# Nanobody design against an HMA domain-containing protein from Hyphomicrobiales

Target sequence: MSNLTDLSLVLKGFQMETVEMNVVGMDCASCVAKVDKGLRALPGVLDVNVSLNSTIAIVQIDPEIIGADILHETVVDLGYKVSN

Starting nanobody, numbered sequentially rather than by an antibody scheme: EVQLVESGGGLVQAGGSLRLSCVASGIQLDGKVNAWYRQPPGNERDWVATIGRTSTLYADSVKGRFTVSRDNAKNTLYLQMNSLEPEDTATYYCWDIRDQIWGQGTLVTVSS

Here is the predicted structure of the unmutated complex.
């Protein structure tokens, strides 16, 4: 079994970027699910982790497809705010 | 109720152009994130373009040929498709991120 499969990702030029957002207004599990589902629906989003306790959404993206501005706008469109 | 209605599809020769429209009701498109997707015959739905308040994003396969825009007075999202190729043949859908709803689609057929 080879441990060289990670080299194929490097050769394809995959880039990943992590965007961290403080999502103001999430106070329930259904709020977290709405934010998670909305962000995952965007093209270029690779993974989403949303924490109710910290109100932080951590989003992994392909920066060639999507940037932080669309992520922030999406959270606002879902009915929440993004702060620093 | 929120509704999205696509139109403007049809048969066009390769190299031709079409402009698709997506008229929204029950929601205002101004300042919102919206997208176009397409579903080629017998295939899964593919992302085409996203428009936000200040940014537009395009799939590599359509970049430079397609332009997404919005007319706020008509509450309408547009997709201008130029230099069409047979592989652009698909049913085109607009999509609203907030309500996660799809329109009924408009068929584009590009003949060689």
């Amino acid at each position: 079994m080879s441990n060289l499969t990670d080299l194929s990702l490097v050769l394809k030029g995959f880039q990943m970027e992590t965007v961290e957002m403080n999502v103001v207004g999430m106070d329930c599990a259904s709020c977290v699910a709405k934010v998670d589902k909305g962000l995952r629906a965007l093209p270029g989003v690779l993974d989403v982790n949303v924490s109710l306790n910290s109100t932080i959404a951590i989003v992994q993206i392909d920066p060639e497809i999507i940037g932080a501005d669309i992520l922030h706008e999406t959270v606002v469109d879902l009915g929440y705010k993004v702060s620093n | 109720e929120v509704q999205l209605v696509e139109s403007g599809g049809g048969l066009v020769q390769a190299g031709g152009s079409l402009r698709l429209s997506c008229v929204a009701s029950g929601i205002q498109l101004d300042g919102k994130v919206n997208a176009w997707y397409r579903q080629p015959p017998g295939n899964e739905r593919d992302w085409v373009a996203t428009i936000g308040r200040t940014s537009t994003l395009y799939a590599d396969s359509v970049k430079g040929r397609f332009t997404v825009s919005r007319d706020n007075a008509k509450n309408t999202l547009y997709l201008q498709m130029n230099s069409l190729e047979p592989e652009d043949t698909a049913t085109y859908y607009c999509w609203d991120i907030r309500d996660q709803i799809w329109g009924q689609g408009t068929l584009v057929t590009v003949s060689s």

Every structure here, and every gain, loss or tie in binding, is a computational estimate rather than a measurement.

## CDR2 and CDR3 along the target's helices

The first variant combined Gly52→Gln in the binder's CDR2 with Ile97→Pro in CDR3. Gly52 had only grazed the target's Ile70 and Glu73, while Ile97 lay against its Gly38, Leu42 and Thr74. Scoring the pair suggested poorer binding. The complex could not be modelled reliably, so neither swap could be singled out, though proline may have distorted a loop that supplied hydrophobic contact.

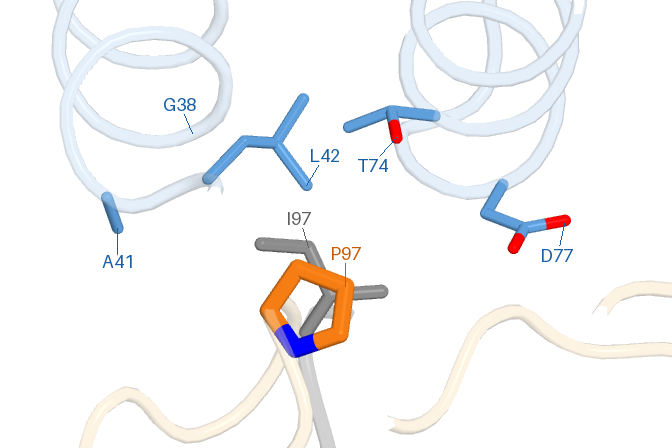
Ile97→Pro near the target's Gly38, Leu42 and Thr74, with the old side chain gray, the new one orange and target residues blue. Each close-up shows one of several predicted models, with close polar atoms joined by dashes; the description keeps to bonds found in a majority of the models.

Next came Gly52→Ala, Thr54→Ala and Arg98→Phe. Like Gly52, Thr54 made only marginal contact, in its case with the target's Asp69 and Glu73; Arg98 rested on the target's Asp77. Predicted binding deteriorated relative to the parent sequence, meaning the best design so far. There was no dependable structure to explain why.

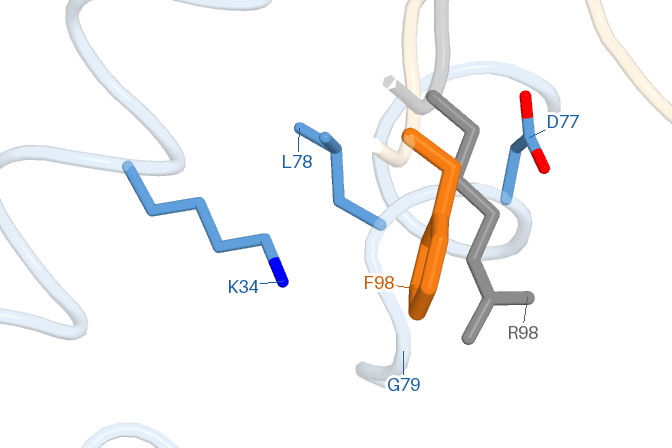
Arg98→Phe beside the target's Asp77 and Leu78.

Thr54→His, Ser55→Arg and Trp95→Val were tried together. Beside the lightly engaged Thr54, Ser55 had hydrogen-bonded to the target's Asp69 and touched Ile70, while Trp95 covered the target's Ala41. By the model's reckoning, this variant was a weaker binder. Its placement was uncertain; crowding in CDR2 and the loss of tryptophan's broad surface were both plausible causes.

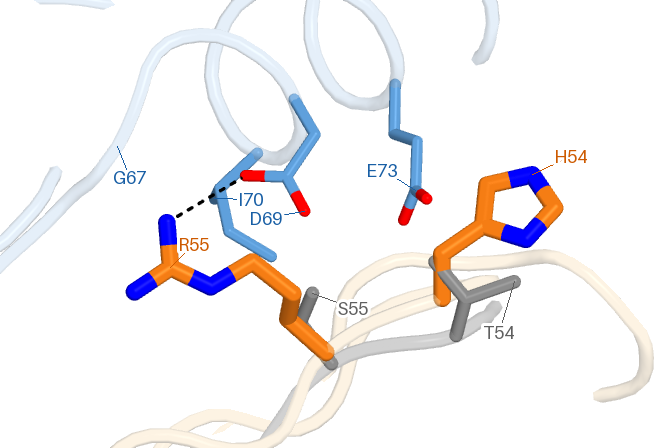
Ser55→Arg and Thr54→His near the target's Asp69, Ile70 and Glu73.

Arg53→Lys and Arg98→Leu replaced one arginine that made a backbone hydrogen bond to the target's Glu73 and another that lay on its Asp77. Scoring suggested essentially unchanged binding, and the parent sequence stayed. Lys53 kept the backbone bond, and Leu98 shifted to the target's Leu78. The binder's Thr54 gained a backbone bond to Glu73 as Ser55 lost its bond to Asp69, so gains and losses may have cancelled.

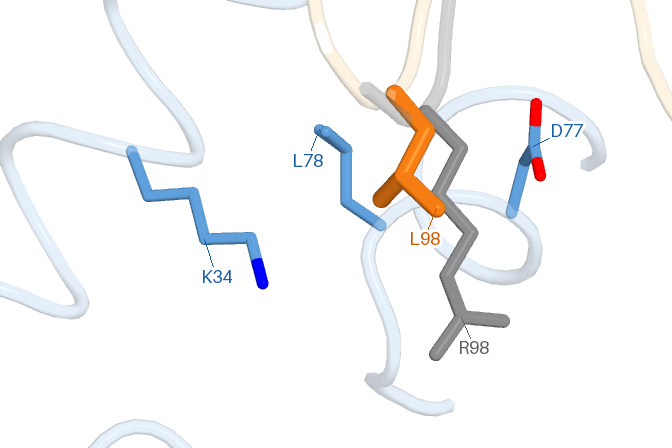
Arg98→Leu beside the target's Lys34, Asp77 and Leu78.

## CDR1, CDR2 and the surface from Ile66 to Asp77

Lys32→Arg changed a single CDR1 residue that leaned on the target's Asp77. Predicted binding improved greatly, and this variant became the parent sequence. Arg32 touched the same aspartate, but contacts shifted around it. The binder's Val33 reached the target's Thr74, and Thr54 and Ser55 gained hydrogen bonds to Glu73. Ser55 let go of Asp69, and Ile97 and Arg98 lost their packing against Thr74 and Asp77, respectively. Arginine's broad, flat cationic group suits an acidic surface, and it may have helped the loops settle into a better arrangement.

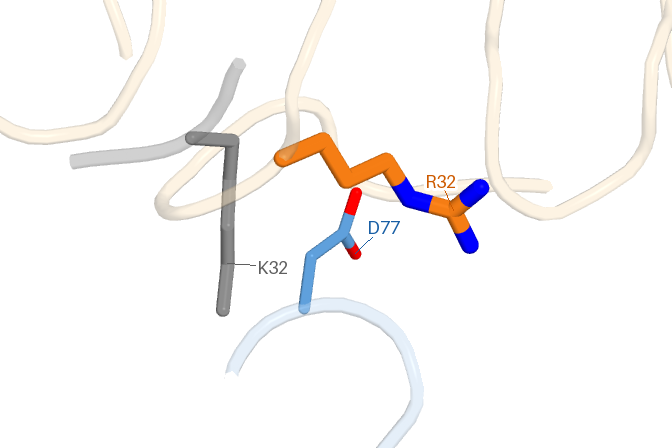
Lys32→Arg next to the target's Asp77.

Gly52→Glu put an acidic side chain where glycine had skimmed the target's Ile70 and Glu73. By the model's reckoning, it was a far weaker binder, with no trustworthy bound structure. Repulsion from Glu73 was possible, but lack of room would also fit the earlier variants with glutamine and alanine here.

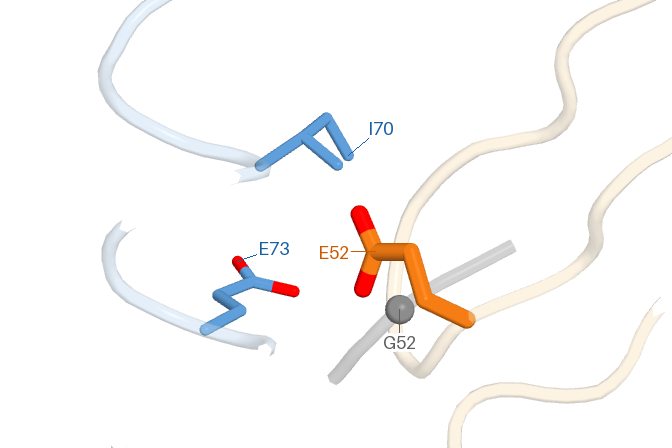
Gly52→Glu facing the target's Ile70 and Glu73.

The next variant paired Val33→Lys with Thr54→Leu. Val33 had nestled against the target's Ile70 and Thr74 and made a backbone hydrogen bond to Asp77; Thr54 bonded to the target's Glu73 through both backbone and side chain. Scoring suggested much poorer binding. No reliable pose emerged, but the swaps would have put a charge into a largely nonpolar contact and removed a bonding hydroxyl.

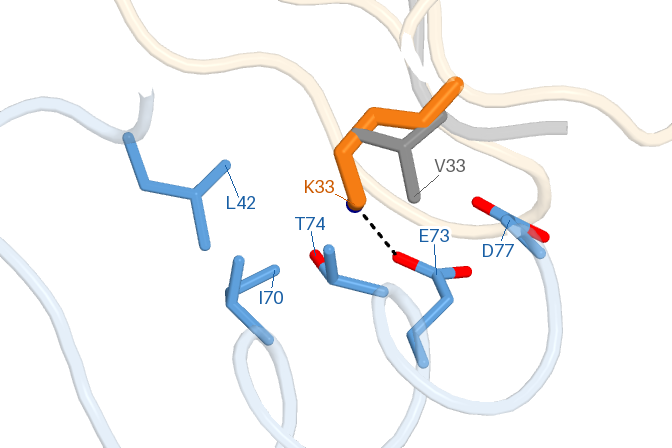
Val33→Lys near the target's Ile70, Thr74 and Asp77.

Leu57→Phe enlarged a CDR2 residue that sat against the target's Ile66 and Ile70. Binding was predicted to deteriorate. Phe57 kept both partners and added the target's Gly67, so lost contacts did not explain the result. The rigid ring may have fitted less comfortably than an aliphatic chain.

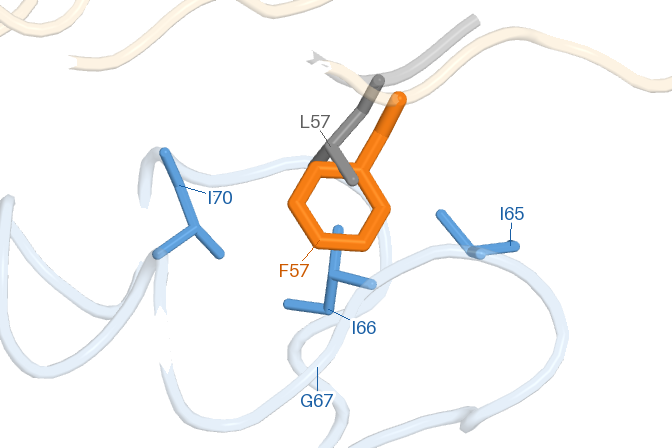
Leu57→Phe beside the target's Ile66, Gly67 and Ile70.

Gly31→Phe and Val33→Glu both fell in CDR1, where Gly31 had scarcely reached the target's Asp77 and Val33 met Ile70, Thr74 and Asp77. The model rated this variant a much weaker binder and could not place it with confidence. Variants with either charge at position 33 had now fared badly, hinting at a need for a nonpolar residue, although neither swap was tested alone.

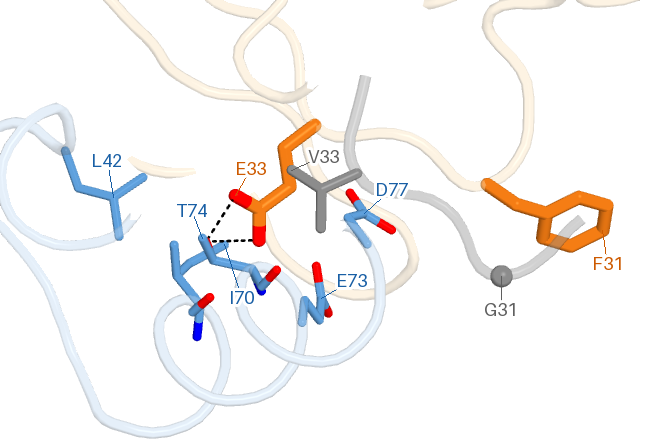
Val33→Glu and Gly31→Phe near the target's Glu73, Thr74 and Asp77.

## The Gly38–Leu42 patch and its acidic neighbours

Ile97→Gln and Arg98→Asn placed two amides in CDR3. In the parent sequence, Ile97 covered the target's Gly38, Ala41 and Leu42, while Arg98 formed a salt bridge with Asp77 and hydrogen-bonded to its backbone. Scoring suggested far poorer binding. Gln97 bonded to the Gly38 backbone and touched Thr74, and Asn98 bonded to Asp77 without the salt bridge. The binder's Val33 also lost Ile70, and its Asp60 came close to the target's like-charged Glu64. The new hydrogen bonds probably could not repay the lost hydrophobic cover and charge pairing.

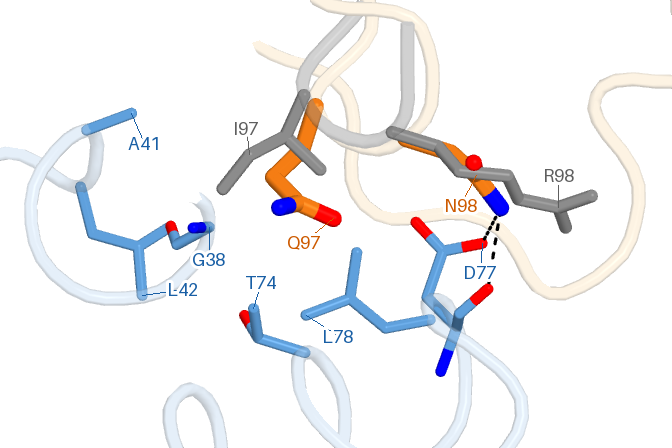
Ile97→Gln and Arg98→Asn near the target's Gly38, Leu42, Thr74 and Asp77.

Val33→Ile and Gly52→Ser were small enlargements, of the valine touching the target's Ile70, Thr74 and Asp77 and of the glycine just short of Ile70 and Glu73. Predicted binding declined. Ser52 met Ile70 and hydrogen-bonded to Glu73, while Ile33 lay along Glu73, Thr74 and Asp77 without valine's backbone bond. The binder's Arg32, Thr50 and Thr54 each lost an interaction as well, suggesting that even slight added bulk displaced the neighbours.

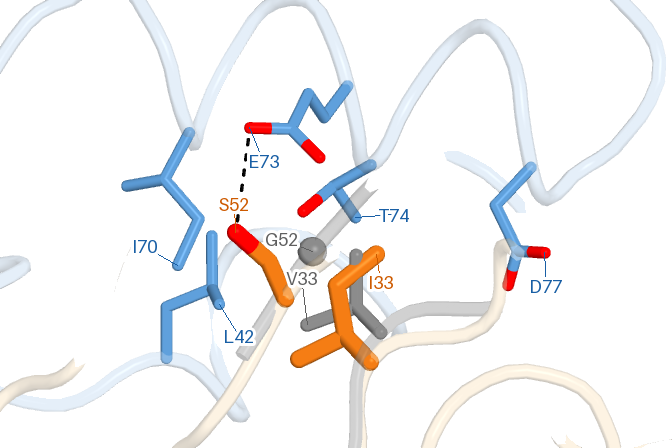
Val33→Ile and Gly52→Ser against the target's Ile70, Glu73, Thr74 and Asp77.

Ser55→Gly and Leu57→Arg altered two residues that shared the target's Ile70; Ser55 also hydrogen-bonded to Glu73, and Leu57 touched Ile66. By the model's reckoning, the variant bound less well. Arg57 kept Ile66 and formed a salt bridge with Asp69, and Gly55 bonded to Glu73 through its backbone. However, both positions lost Ile70, as did the binder's Val33, and its Asp60 again approached the target's Glu64. An exposed salt bridge was apparently poor compensation.

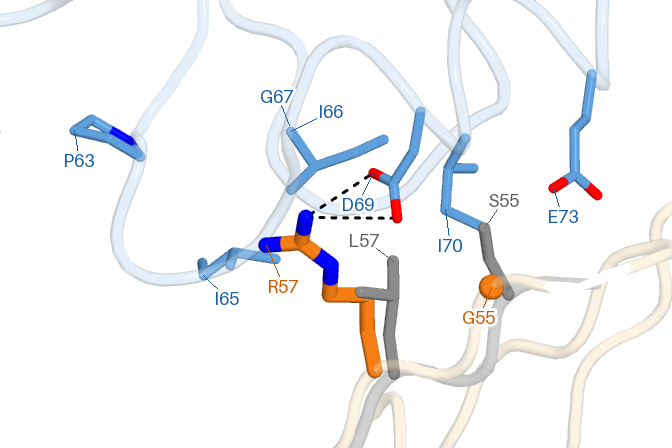
Leu57→Arg and Ser55→Gly near the target's Ile66, Asp69, Ile70 and Glu73.

Leu57→Ile and Arg98→Lys were conservative swaps of the leucine on the target's Ile66 and Ile70 and the arginine paired with its Asp77. Scoring suggested better binding, and both were carried forward in the parent sequence. Ile57 retained only Ile66. Lys98 still lay against Asp77 and bonded to its backbone, though without a salt bridge, and the binder's Val33 gained packing against Asp77. These contacts did not clearly explain the gain, and neither swap could be credited alone.

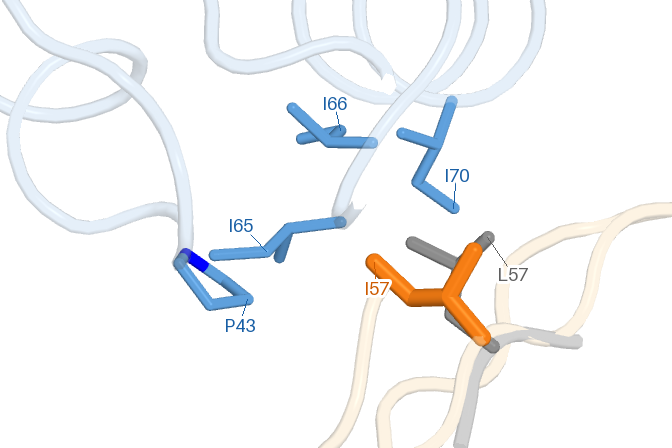
Leu57→Ile near the target's Pro43, Ile65, Ile66 and Ile70.

## The contacts around Glu73, Asp77 and Lys37

Gly52→Leu, Ser55→Tyr and Lys98→His came together. Gly52 had hardly engaged the target, Ser55 touched its Ile70 and bonded to Glu73, and Lys98 held its Asp77. Predicted binding fell sharply, and the model found no convincing arrangement. Two bulky side chains may have kept CDR2 from approaching the helix.

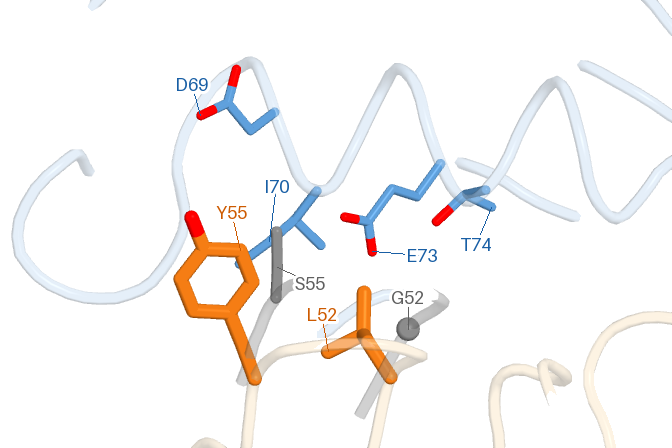
Ser55→Tyr and Gly52→Leu near the target's Asp69, Ile70, Glu73 and Thr74.

Ile97→Tyr changed only the residue covering the target's Gly38, Ala41 and Leu42. By the model's reckoning, this was a far weaker binder. Tyr97 kept Ala41 and Leu42 but lost Gly38, and the binder's Lys98 lost its bond to the Asp77 backbone. The large ring probably fitted the patch badly and pulled its neighbour out of position.

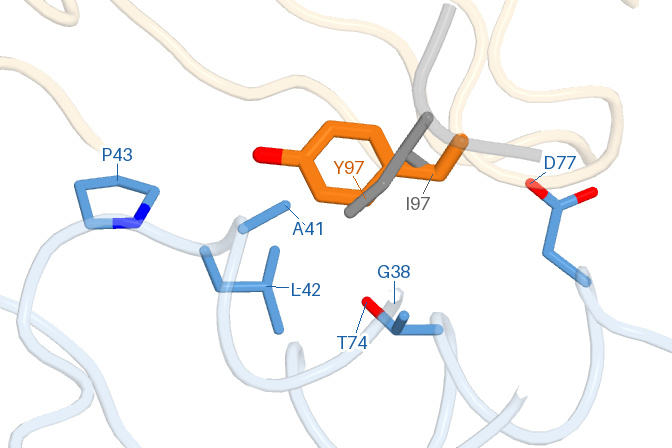
Ile97→Tyr beside the target's Gly38, Ala41 and Leu42.

Thr54→Leu, Ser55→Thr and Lys98→Leu replaced both hydroxyl residues bonded to the target's Glu73 and the lysine bonded to the Asp77 backbone. Scoring suggested much poorer binding. Thr55 preserved serine's bonds, but Leu54 offered only its backbone, and Leu98 touched Asp77 and Leu78 without a hydrogen bond. Since leucine at 98 had been tolerated in an earlier variant, the missing Thr54 hydroxyl was a plausible cause, though not an isolated one.

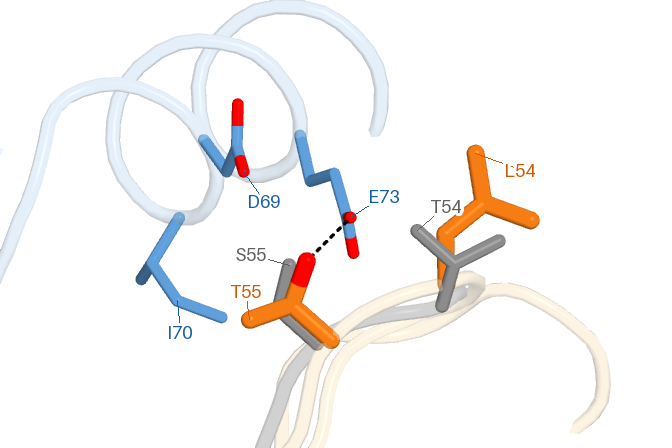
Ser55→Thr and Thr54→Leu near the target's Asp69, Ile70 and Glu73.

Arg32→Lys, Val33→Pro and Ser55→Arg changed the two CDR1 residues on the target's Asp77 and the serine on its Ile70 and Glu73. Binding was predicted to deteriorate heavily, and the bound geometry was uncertain. The variant undid the favourable Lys32→Arg swap, and proline lacks the backbone NH that Val33 probably donated to Asp77. Arginine may also have crowded position 55.

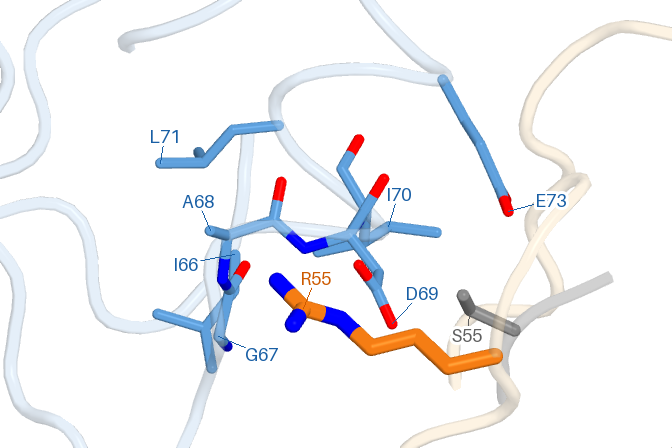
Ser55→Arg near the target's Asp69, Ile70 and Glu73, with the variant laid onto the earlier design's pose.

Another variant combined Arg53→Ala, Ile97→Leu and Gln100→Glu. Arg53 had bonded to the target's Glu73 through its backbone, Ile97 covered Gly38, Ala41 and Leu42, and Gln100 rested on the target's Lys37. The model rated it a stronger binder, and it became the parent sequence. Ala53 kept the backbone bond and fitted against Glu73. Leu97 gave up Ala41 but reached Thr74 and Leu78, and Glu100 added a salt bridge to Lys37. Broader hydrophobic contact and the new charge pair both plausibly helped, but their shares could not be separated.

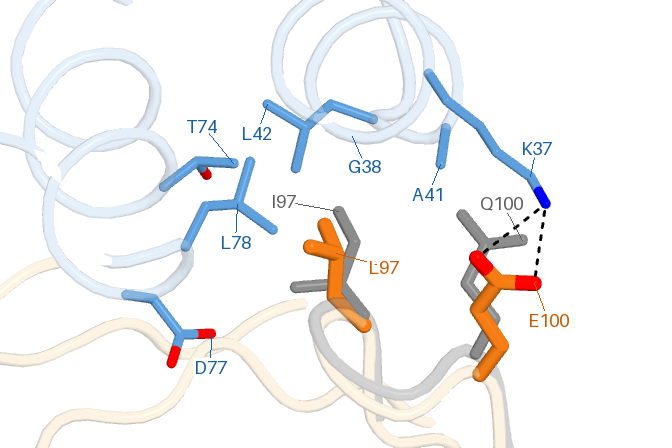
Ile97→Leu and Gln100→Glu near the target's Lys37, Gly38, Leu42, Thr74 and Leu78.

Gly52→Arg placed a positive side chain where glycine had lain just within reach of the target's Ile70 and Glu73. Scoring suggested far poorer binding, with no credible pose. Because both glutamate and arginine had been damaging on their own, the likely limit was space or backbone shape rather than charge.

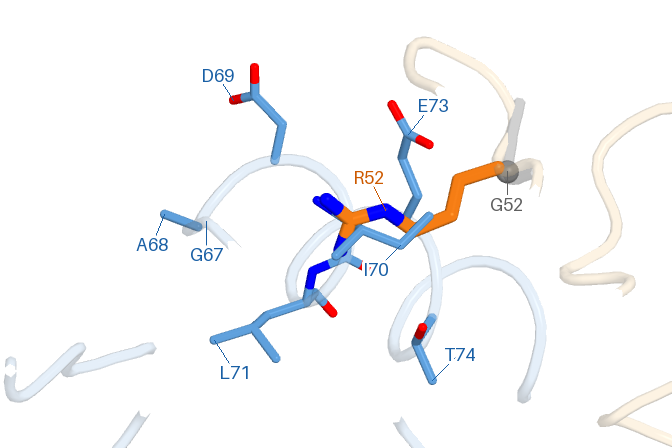
Gly52→Arg near the target's Ile70, Glu73 and Thr74, with the variant laid onto the earlier design's pose.

## The whole interface

The best design carried Lys32→Arg, Arg53→Ala, Leu57→Ile, Ile97→Leu, Arg98→Lys and Gln100→Glu. Its interface was modelled with confidence, and it was predicted to bind far better than the starting nanobody.

Final sequence: EVQLVESGGGLVQAGGSLRLSCVASGIQLDGRVNAWYRQPPGNERDWVATIGATSTIYADSVKGRFTVSRDNAKNTLYLQMNSLEPEDTATYYCWDLKDEIWGQGTLVTVSS

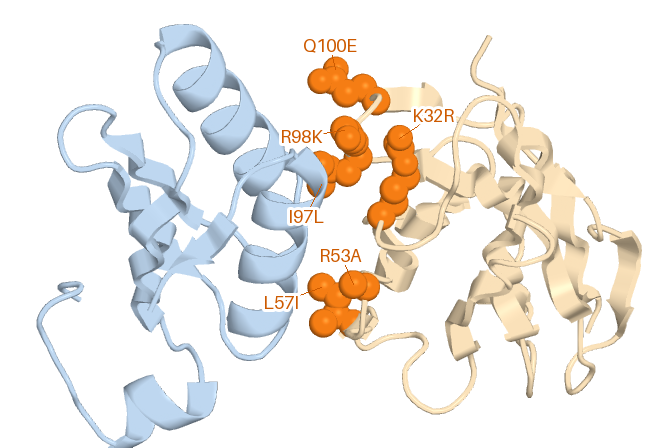
The final complex, with the target pale blue, the binder pale orange and side chains that differ from the start as orange spheres.

The predictions favoured a close fit to the target's acidic helix. At Asp77, this meant arginine at binder position 32, the only improvement isolated as a single swap, supported by Val33 and Lys98. At Glu73, it meant a compact CDR2, with backbone hydrogen bonds from positions 53 to 55 and small hydroxyl side chains at 54 and 55.

On the nonpolar surfaces, the predictions favoured branched aliphatic residues: Leu97 against the target's Gly38, Leu42, Thr74 and Leu78, and Ile57 against its Pro43 and Ile66. The binder's Trp47 covered Pro43 and Ile65, Thr50 met Ile70, and Trp95 covered Ala41, while the acidic Glu100 complemented the target's Lys37.

The swaps to avoid, by these predictions, were any of those tried at Gly52 and aromatic rings at 57 or 97. Evidence from combined swaps also argued against charge or proline at 33, bulk at 55, losing the hydroxyl at 54, and trading hydrophobic contact at 57 or 97 for a polar bond.